A nanobody against a PD-(D/E)XK endonuclease-like domain

The starting design was a 121-residue nanobody set against a largely hydrophobic face of a PD-(D/E)XK endonuclease-like domain-containing protein from Bacteroidota. All structures and binding outcomes here were predicted by computation, and none came from an assay.

Target sequence: MNIVQHPKLSPLFQASEKVLNERDIITPERILRPDRINIHRDRSVTIIDYKTGSPKEQYEYQINSYAMVLQDMGYRVKEKLLVYSNHDKIVINKT

Starting nanobody: QVQLQESGGGLVQPGGSLRLSCAASGRTDNIGPMSWFRQAPGKEREFVATALRSSGSTFYADSVQGRFTVSRDNAKNTVYLQMNSLKPEDTAVYYCAILGLDPDFRLLIYWGQGTQVTVSS

The two are predicted to dock like this:
Amino acid sequence: MNIVQHPKLSPLFQASEKVLNERDIITPERILRPDRINIHRDRSVTIIDYKTGSPKEQYEYQINSYAMVLQDMGYRVKEKLLVYSNHDKIVINKT
Amino acid sequence: QVQLQESGGGLVQPGGSLRLSCAASGRTDNIGPMSWFRQAPGKEREFVATALRSSGSTFYADSVQGRFTVSRDNAKNTVYLQMNSLKPEDTAVYYCAILGLDPDFRLLIYWGQGTQVTVSS
Repeated sequence: MNIVQHPKLSPLFQASEKVLNERDIITPERILRPDRINIHRDRSVTIIDYKTGSPKEQYEYQINSYAMVLQDMGYRVKEKLLVYSNHDKIVINKT
Repeated sequence: QVQLQESGGGLVQPGGSLRLSCAASGRTDNIGPMSWFRQAPGKEREFVATALRSSGSTFYADSVQGRFTVSRDNAKNTVYLQMNSLKPEDTAVYYCAILGLDPDFRLLIYWGQGTQVTVSS
């Protein structure tokens, strides 16, 4: 799997990026742990969750809960990315 | 660092009411959701209620919907839980939890020490 070299993702993995990895957050209904959040200099964020297997409705609900919390804290959510890695193929679902 | 002070727990009869408070002090300039969780003996901690900072939206566990009301005073960095129509099943230690962002861009959950609520005839 070569997520960090994928053309749509590689800018998010540069050494200069401010990143939160696997940090617990309080969503409205539970404590969850987003895989990765990039914090951009303009106070926007990109939320990234890695998945295997097929898309599921609960994955979109979960990443939307992350976005709601970050917006509540004053950040603008630039992108929400569900990154599927199956059989050496990477599929990016922007939600 | 954020410090939480909980108050308002106690012993009450079924059908009674209690109001919990949790005040945050210290570095409080980046506090997001403020929430209540509870843990009964021998059980896992469970979600009770959340008040969002900016939207004012509130969220409740199904088991407390219609009986509990969460609110917050952002000027005082304080979250409240008004608990009405209390049942023995509500007996638990109630924990205040808040999500903050520290200056080093770490998302941190701060937990109170808990306050005991006992509903008993």

Residues are numbered sequentially along each chain, not by an antibody scheme. The binder's CDR2 spanned the target's loop residue P28 and a helix bearing M68, V69, D72 and M73. CDR3 lay over the target's strand residues L20, I25 and I26, while framework residues F37 and W111 covered the target's I31. Each variant was compared with the parent sequence, meaning the best design up to that point.

The first variant, L99→F, changed a CDR3 leucine that rested on the target's I25, I26 and M73. Predicted binding went down. The phenylalanine met the target's I26 and V69, but the pose shifted and the binder's T50 lost its hydrogen bond to the target's P28 backbone. The ring was probably too bulky for this site.

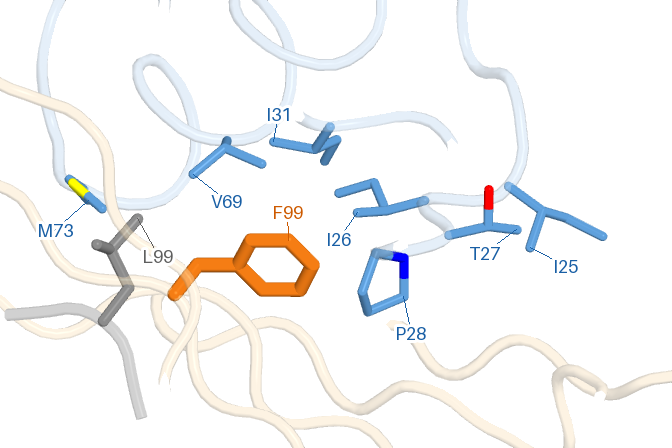
L99→F, with the old side chain in gray, the new one in orange and target residues, including I25, I26, V69 and M73, in blue. Each close-up shows one of several predicted models, with close polar atoms joined by dashes; the text goes by what most predictions agree on, which may be fewer bonds.

I109→G removed a CDR3 side chain that lay against the target's D24, I25, I26 and I31. Should the binder carry this change, its affinity was predicted to fall. No reliable pose emerged, suggesting that the isoleucine's hydrophobic bulk helped anchor the complex.

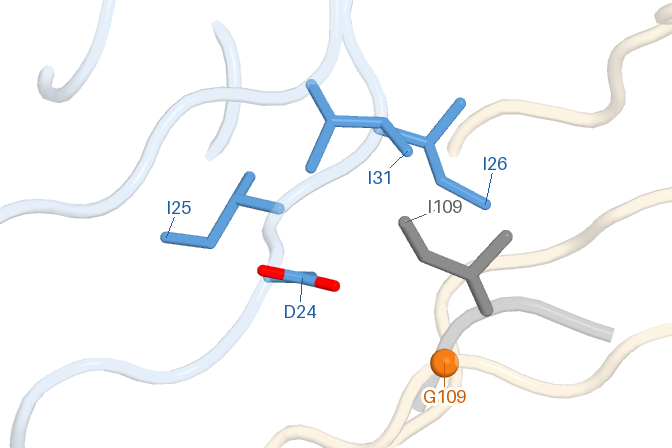
I109→G beside target residues D24, I25, I26 and I31.

L99→V shortened the leucine touching the target's I25, I26 and M73. Modeling suggested that the binder lost affinity. Valine kept those neighbors, yet the binder's T50 parted from the target's P28, so a smaller side chain was apparently no benefit in itself.

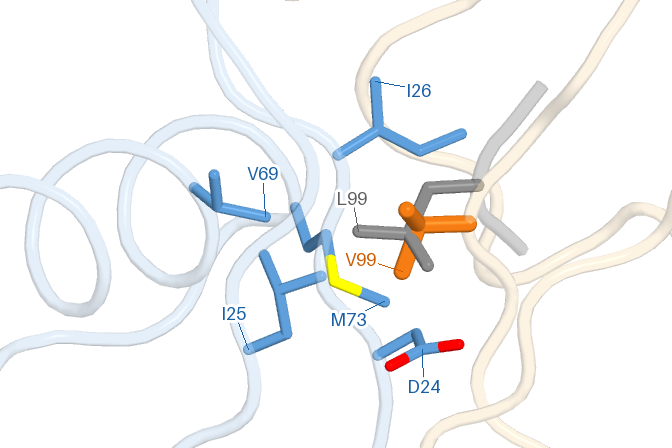
L99→V among target residues I25, I26, V69 and M73.

L107→F enlarged a CDR3 residue seated on the target's L20, I25 and M73. Computed binding stayed about level. The ring also reached the target's L70, but the binder's R106 came near the like-charged target residue R23, perhaps canceling any gain.

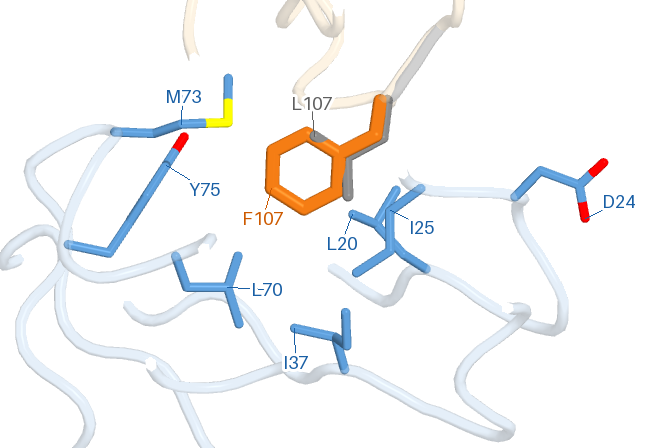
L107→F near target residues L20, I25, L70 and M73.

L52→N + L107→F paired that same ring with a change to the CDR2 leucine lying on the target's M68 and D72. With both, affinity was expected to fall sharply. The complex could not be modeled with confidence. Since L107→F alone had been tolerated, the likelier cause was the polar asparagine, a poor substitute for leucine against a methionine.

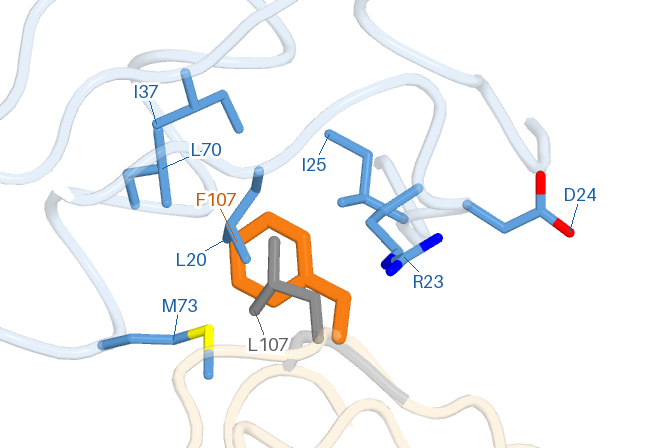
L107→F in the L52→N + L107→F variant, with target residues L20, I25, L70 and M73.

S54→F replaced a CDR2 serine that hydrogen-bonded to the target's D72 through both its backbone and its side chain. Modeling suggested that the binder retained its affinity. The backbone bond survived and the ring leaned on D72, so the hydroxyl seemed dispensable.

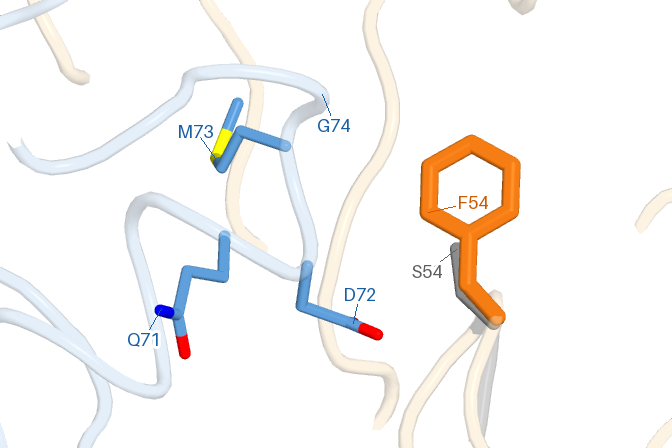
S54→F beside target residues Q71, D72 and M73.

L99→T put a small polar residue in place of the leucine on the target's I25, I26 and M73. Predicted binding went up, and this variant became the parent sequence. Threonine still touched I25 and M73 and now hydrogen-bonded to the backbone of I26. Valine has nearly the same shape but had fared worse, which pointed to the hydroxyl: a strand can offer backbone polar groups even amid hydrophobic side chains.

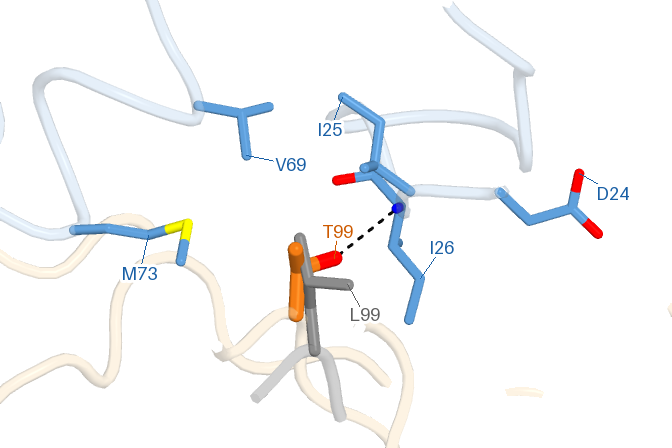
L99→T among target residues I25, I26, V69 and M73.

L101→G + F105→W altered two CDR3 residues, the leucine touching the target's Y75 and the phenylalanine touching its K18 and I39. Affinity was predicted to hold steady. Glycine only grazed the target, whereas tryptophan kept K18 and I39 and added R43 and Y75. The larger ring may have made up for the missing leucine.

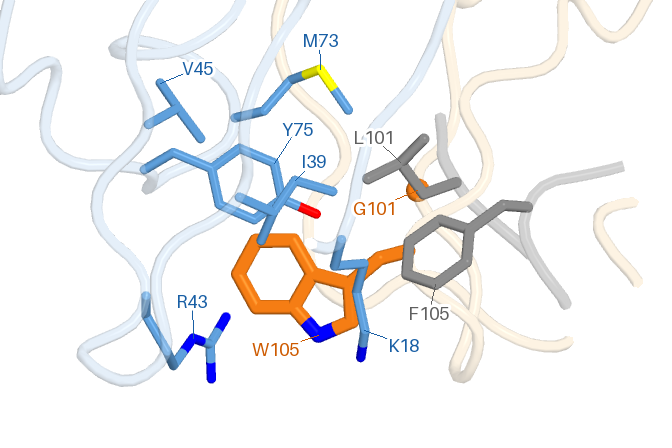
L101→G + F105→W, with the old binder laid onto the new pose, near target residues K18, I39, R43 and Y75.

T99→Y + I109→Q replaced the threonine bonded to the target's I26 and the isoleucine covering its D24, I25, I26 and I31. Modeling suggested a large loss of affinity, and no dependable pose was found. Either change could have been responsible, since both a ring at 99 and removal of the side chain at 109 had been unfavorable earlier.

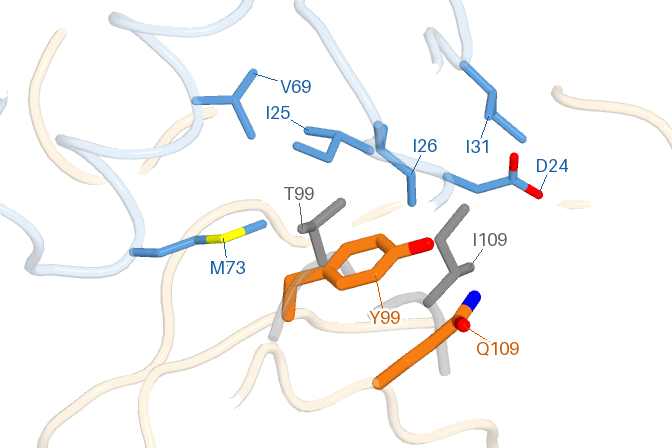
T99→Y + I109→Q with target residues D24, I25, I26, I31 and M73.

L52→F + L107→S changed the leucine on the target's M68 and D72, along with one that no longer made steady contact in this parent sequence. Computed binding rose, and both changes were carried forward. F52 reached the target's P28 as well as M68 and D72, while S107 stayed clear. Elsewhere, the binder's L101 met the target's L20, and its F105 backbone bonded to the target's R23. The ring may have bridged loop and helix, or the serine may have let CDR3 resettle; neither change was tried alone.

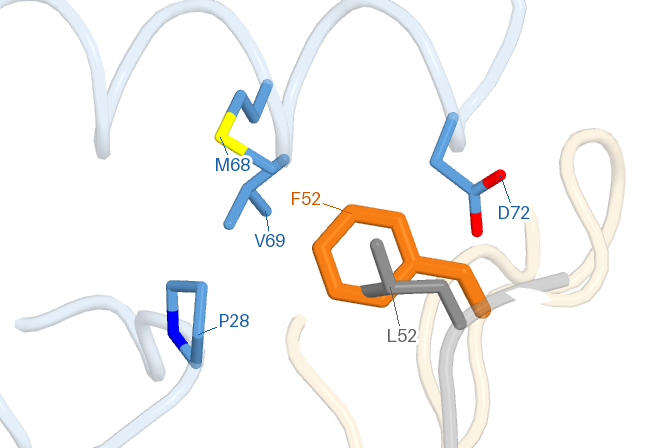
L52→F in the L52→F + L107→S variant, with target residues P28, M68, V69 and D72.

F105→S removed a ring that now lay on the target's K18, V19 and L20, at a position whose backbone bonded to R23. With this change, affinity was expected to rise, and the variant became the parent sequence. Serine kept the backbone bond but none of the packing. The contacts did not explain the gain.

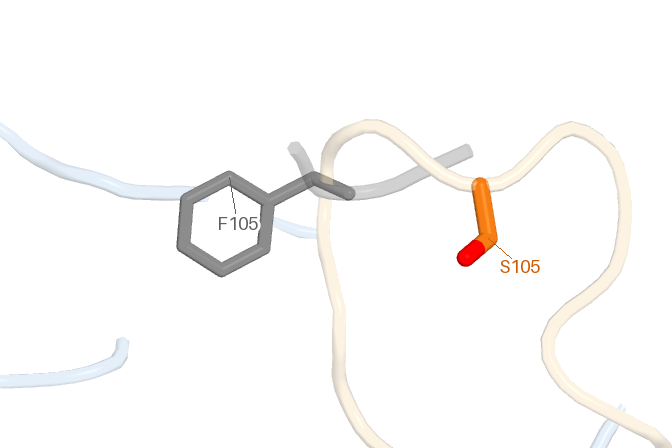
F105→S, with the old binder laid onto the new pose and no target residue close enough to be drawn.

G100→Y + S105→F changed a glycine that grazed the target's M73 and the serine whose backbone bonded to its R23. Modeling suggested that the binder lost affinity. The tyrosine hardly engaged the target. F105 met the target's K18, L20 and I39 but gave up the R23 bond, and the binder's P103 left the target's L20. This fitted the earlier preference for serine, though the tyrosine may also have contributed.

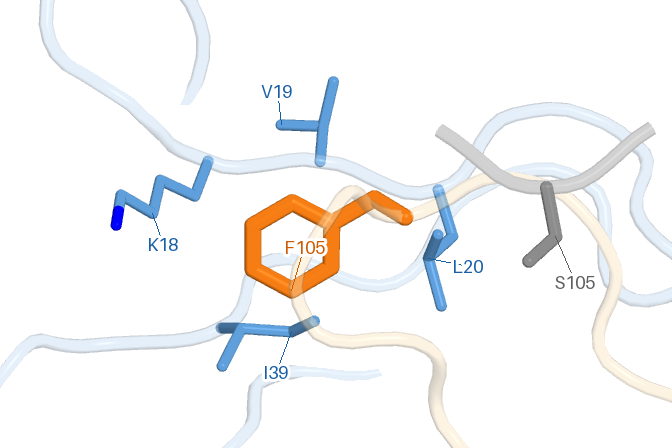
S105→F in the G100→Y + S105→F variant, with the old binder laid onto the new pose, near target residues K18, L20 and I39.

R53→K + L101→F exchanged an arginine whose backbone bonded to the target's D72 and a leucine nestled among its L20, L70, M73 and Y75. Predicted binding declined. Lysine preserved the backbone bond. F101 traded L70 for I39, and the binder's P103 again left the target's L20. The ring may have fitted this hollow less well, although the changes were not separated.

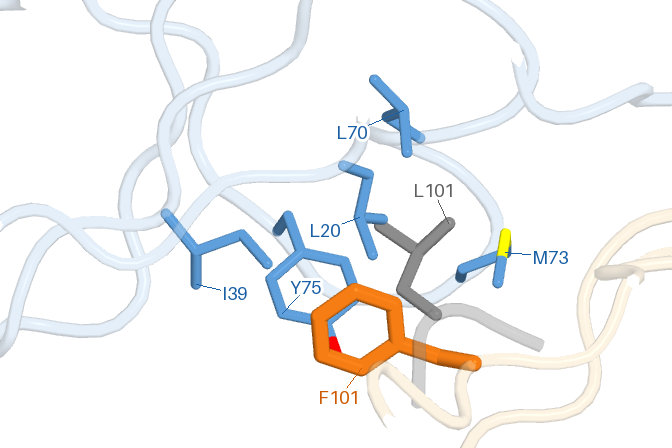
L101→F in the R53→K + L101→F variant, among target residues L20, I39, L70, M73 and Y75.

S35→E lengthened a binder serine that only brushed the target's I26. Affinity was predicted to fall. Glutamate pressed against I26, while the binder's F47 lost its contact with the target's P28 and T50 lost its hydrogen bond there. A charged group was probably ill suited to this close, nonpolar spot.

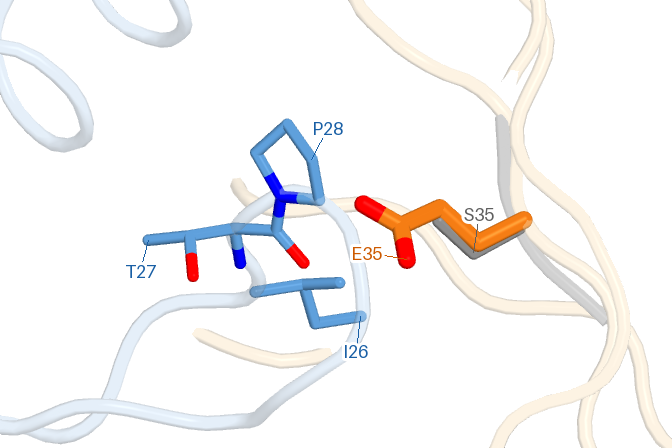
S35→E beside target residues I26, T27 and P28.

G32→S added a side chain to a CDR1 glycine just within reach of the target's D72 and M73. Modeling suggested that the binder lost affinity. Serine hydrogen-bonded to D72 and touched M73, so the contacts gave no reason for the loss. The loop may have needed glycine's backbone freedom.

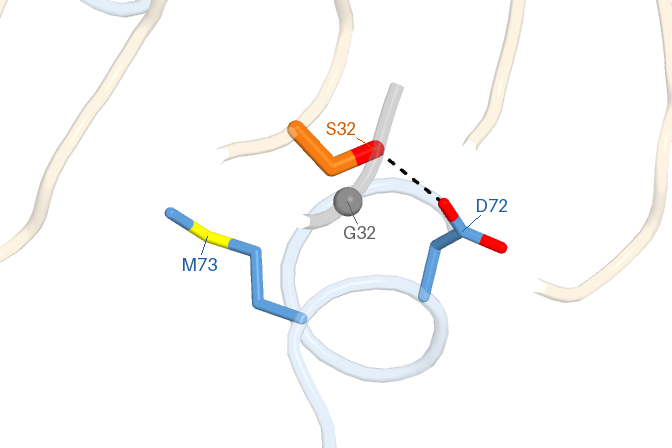
G32→S beside target residues D72 and M73.

G32→W + F59→Y changed the same glycine and a CDR2 phenylalanine resting on the target's P28 and E29. Computed binding dropped steeply. W32 touched the target's M73, and Y59 kept P28 but exchanged E29 for M68. The binder's T50 and R106 lost their bonds to the target's P28 and R23, respectively. Tryptophan may have distorted CDR1, but the tyrosine's share was unknown.

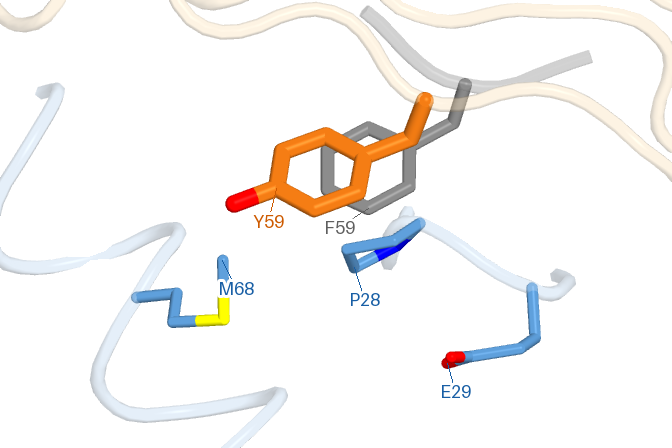
F59→Y in the G32→W + F59→Y variant, with target residues P28, E29 and M68.

The best design overall carried L52→F + L99→T + F105→S + L107→S. It was predicted to bind far better than the starting design, and its interface was modeled with confidence.

Final nanobody: QVQLQESGGGLVQPGGSLRLSCAASGRTDNIGPMSWFRQAPGKEREFVATAFRSSGSTFYADSVQGRFTVSRDNAKNTVYLQMNSLKPEDTAVYYCAITGLDPDSRSLIYWGQGTQVTVSS

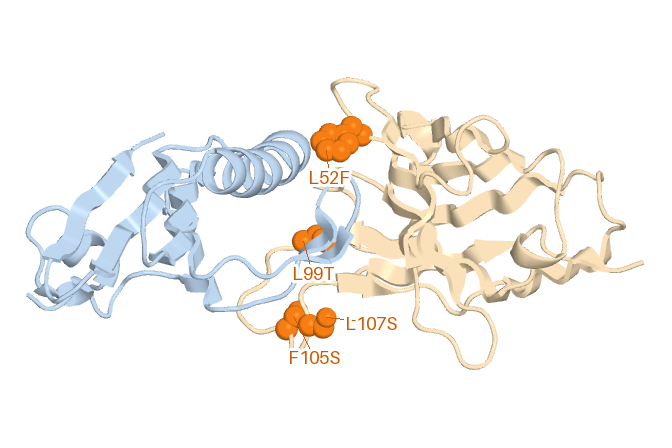
The whole final complex, with the target in pale blue, the binder in pale orange and side chains that differ from the start as orange spheres.

Against this target, the predictions favored hydrophobic cover combined with hydrogen bonds to backbone. The target's I25, I26 and I31 were served by isoleucine at binder position 109, with F37 and W111 alongside, and by threonine at 99, small and able to bond to the I26 backbone. Position 52 suited a large nonpolar residue spanning the target's P28 and helix, and leucine at 101 suited the hollow beside its L20 and Y75. The binder's F47, T50 and F59 held the target's P28 loop, while its backbone at 53 and 54 held D72 and at 105 and 106 held R23. Serine was preferred to phenylalanine at 105 and was acceptable at 107.

The predictions argued against rings at 99, glycine at 109, asparagine at 52, glutamate at 35 and replacing the glycine at 32. Added contacts did not by themselves improve predicted binding, and several unfavorable variants shared the loss of the binder's T50 bond to the target's P28.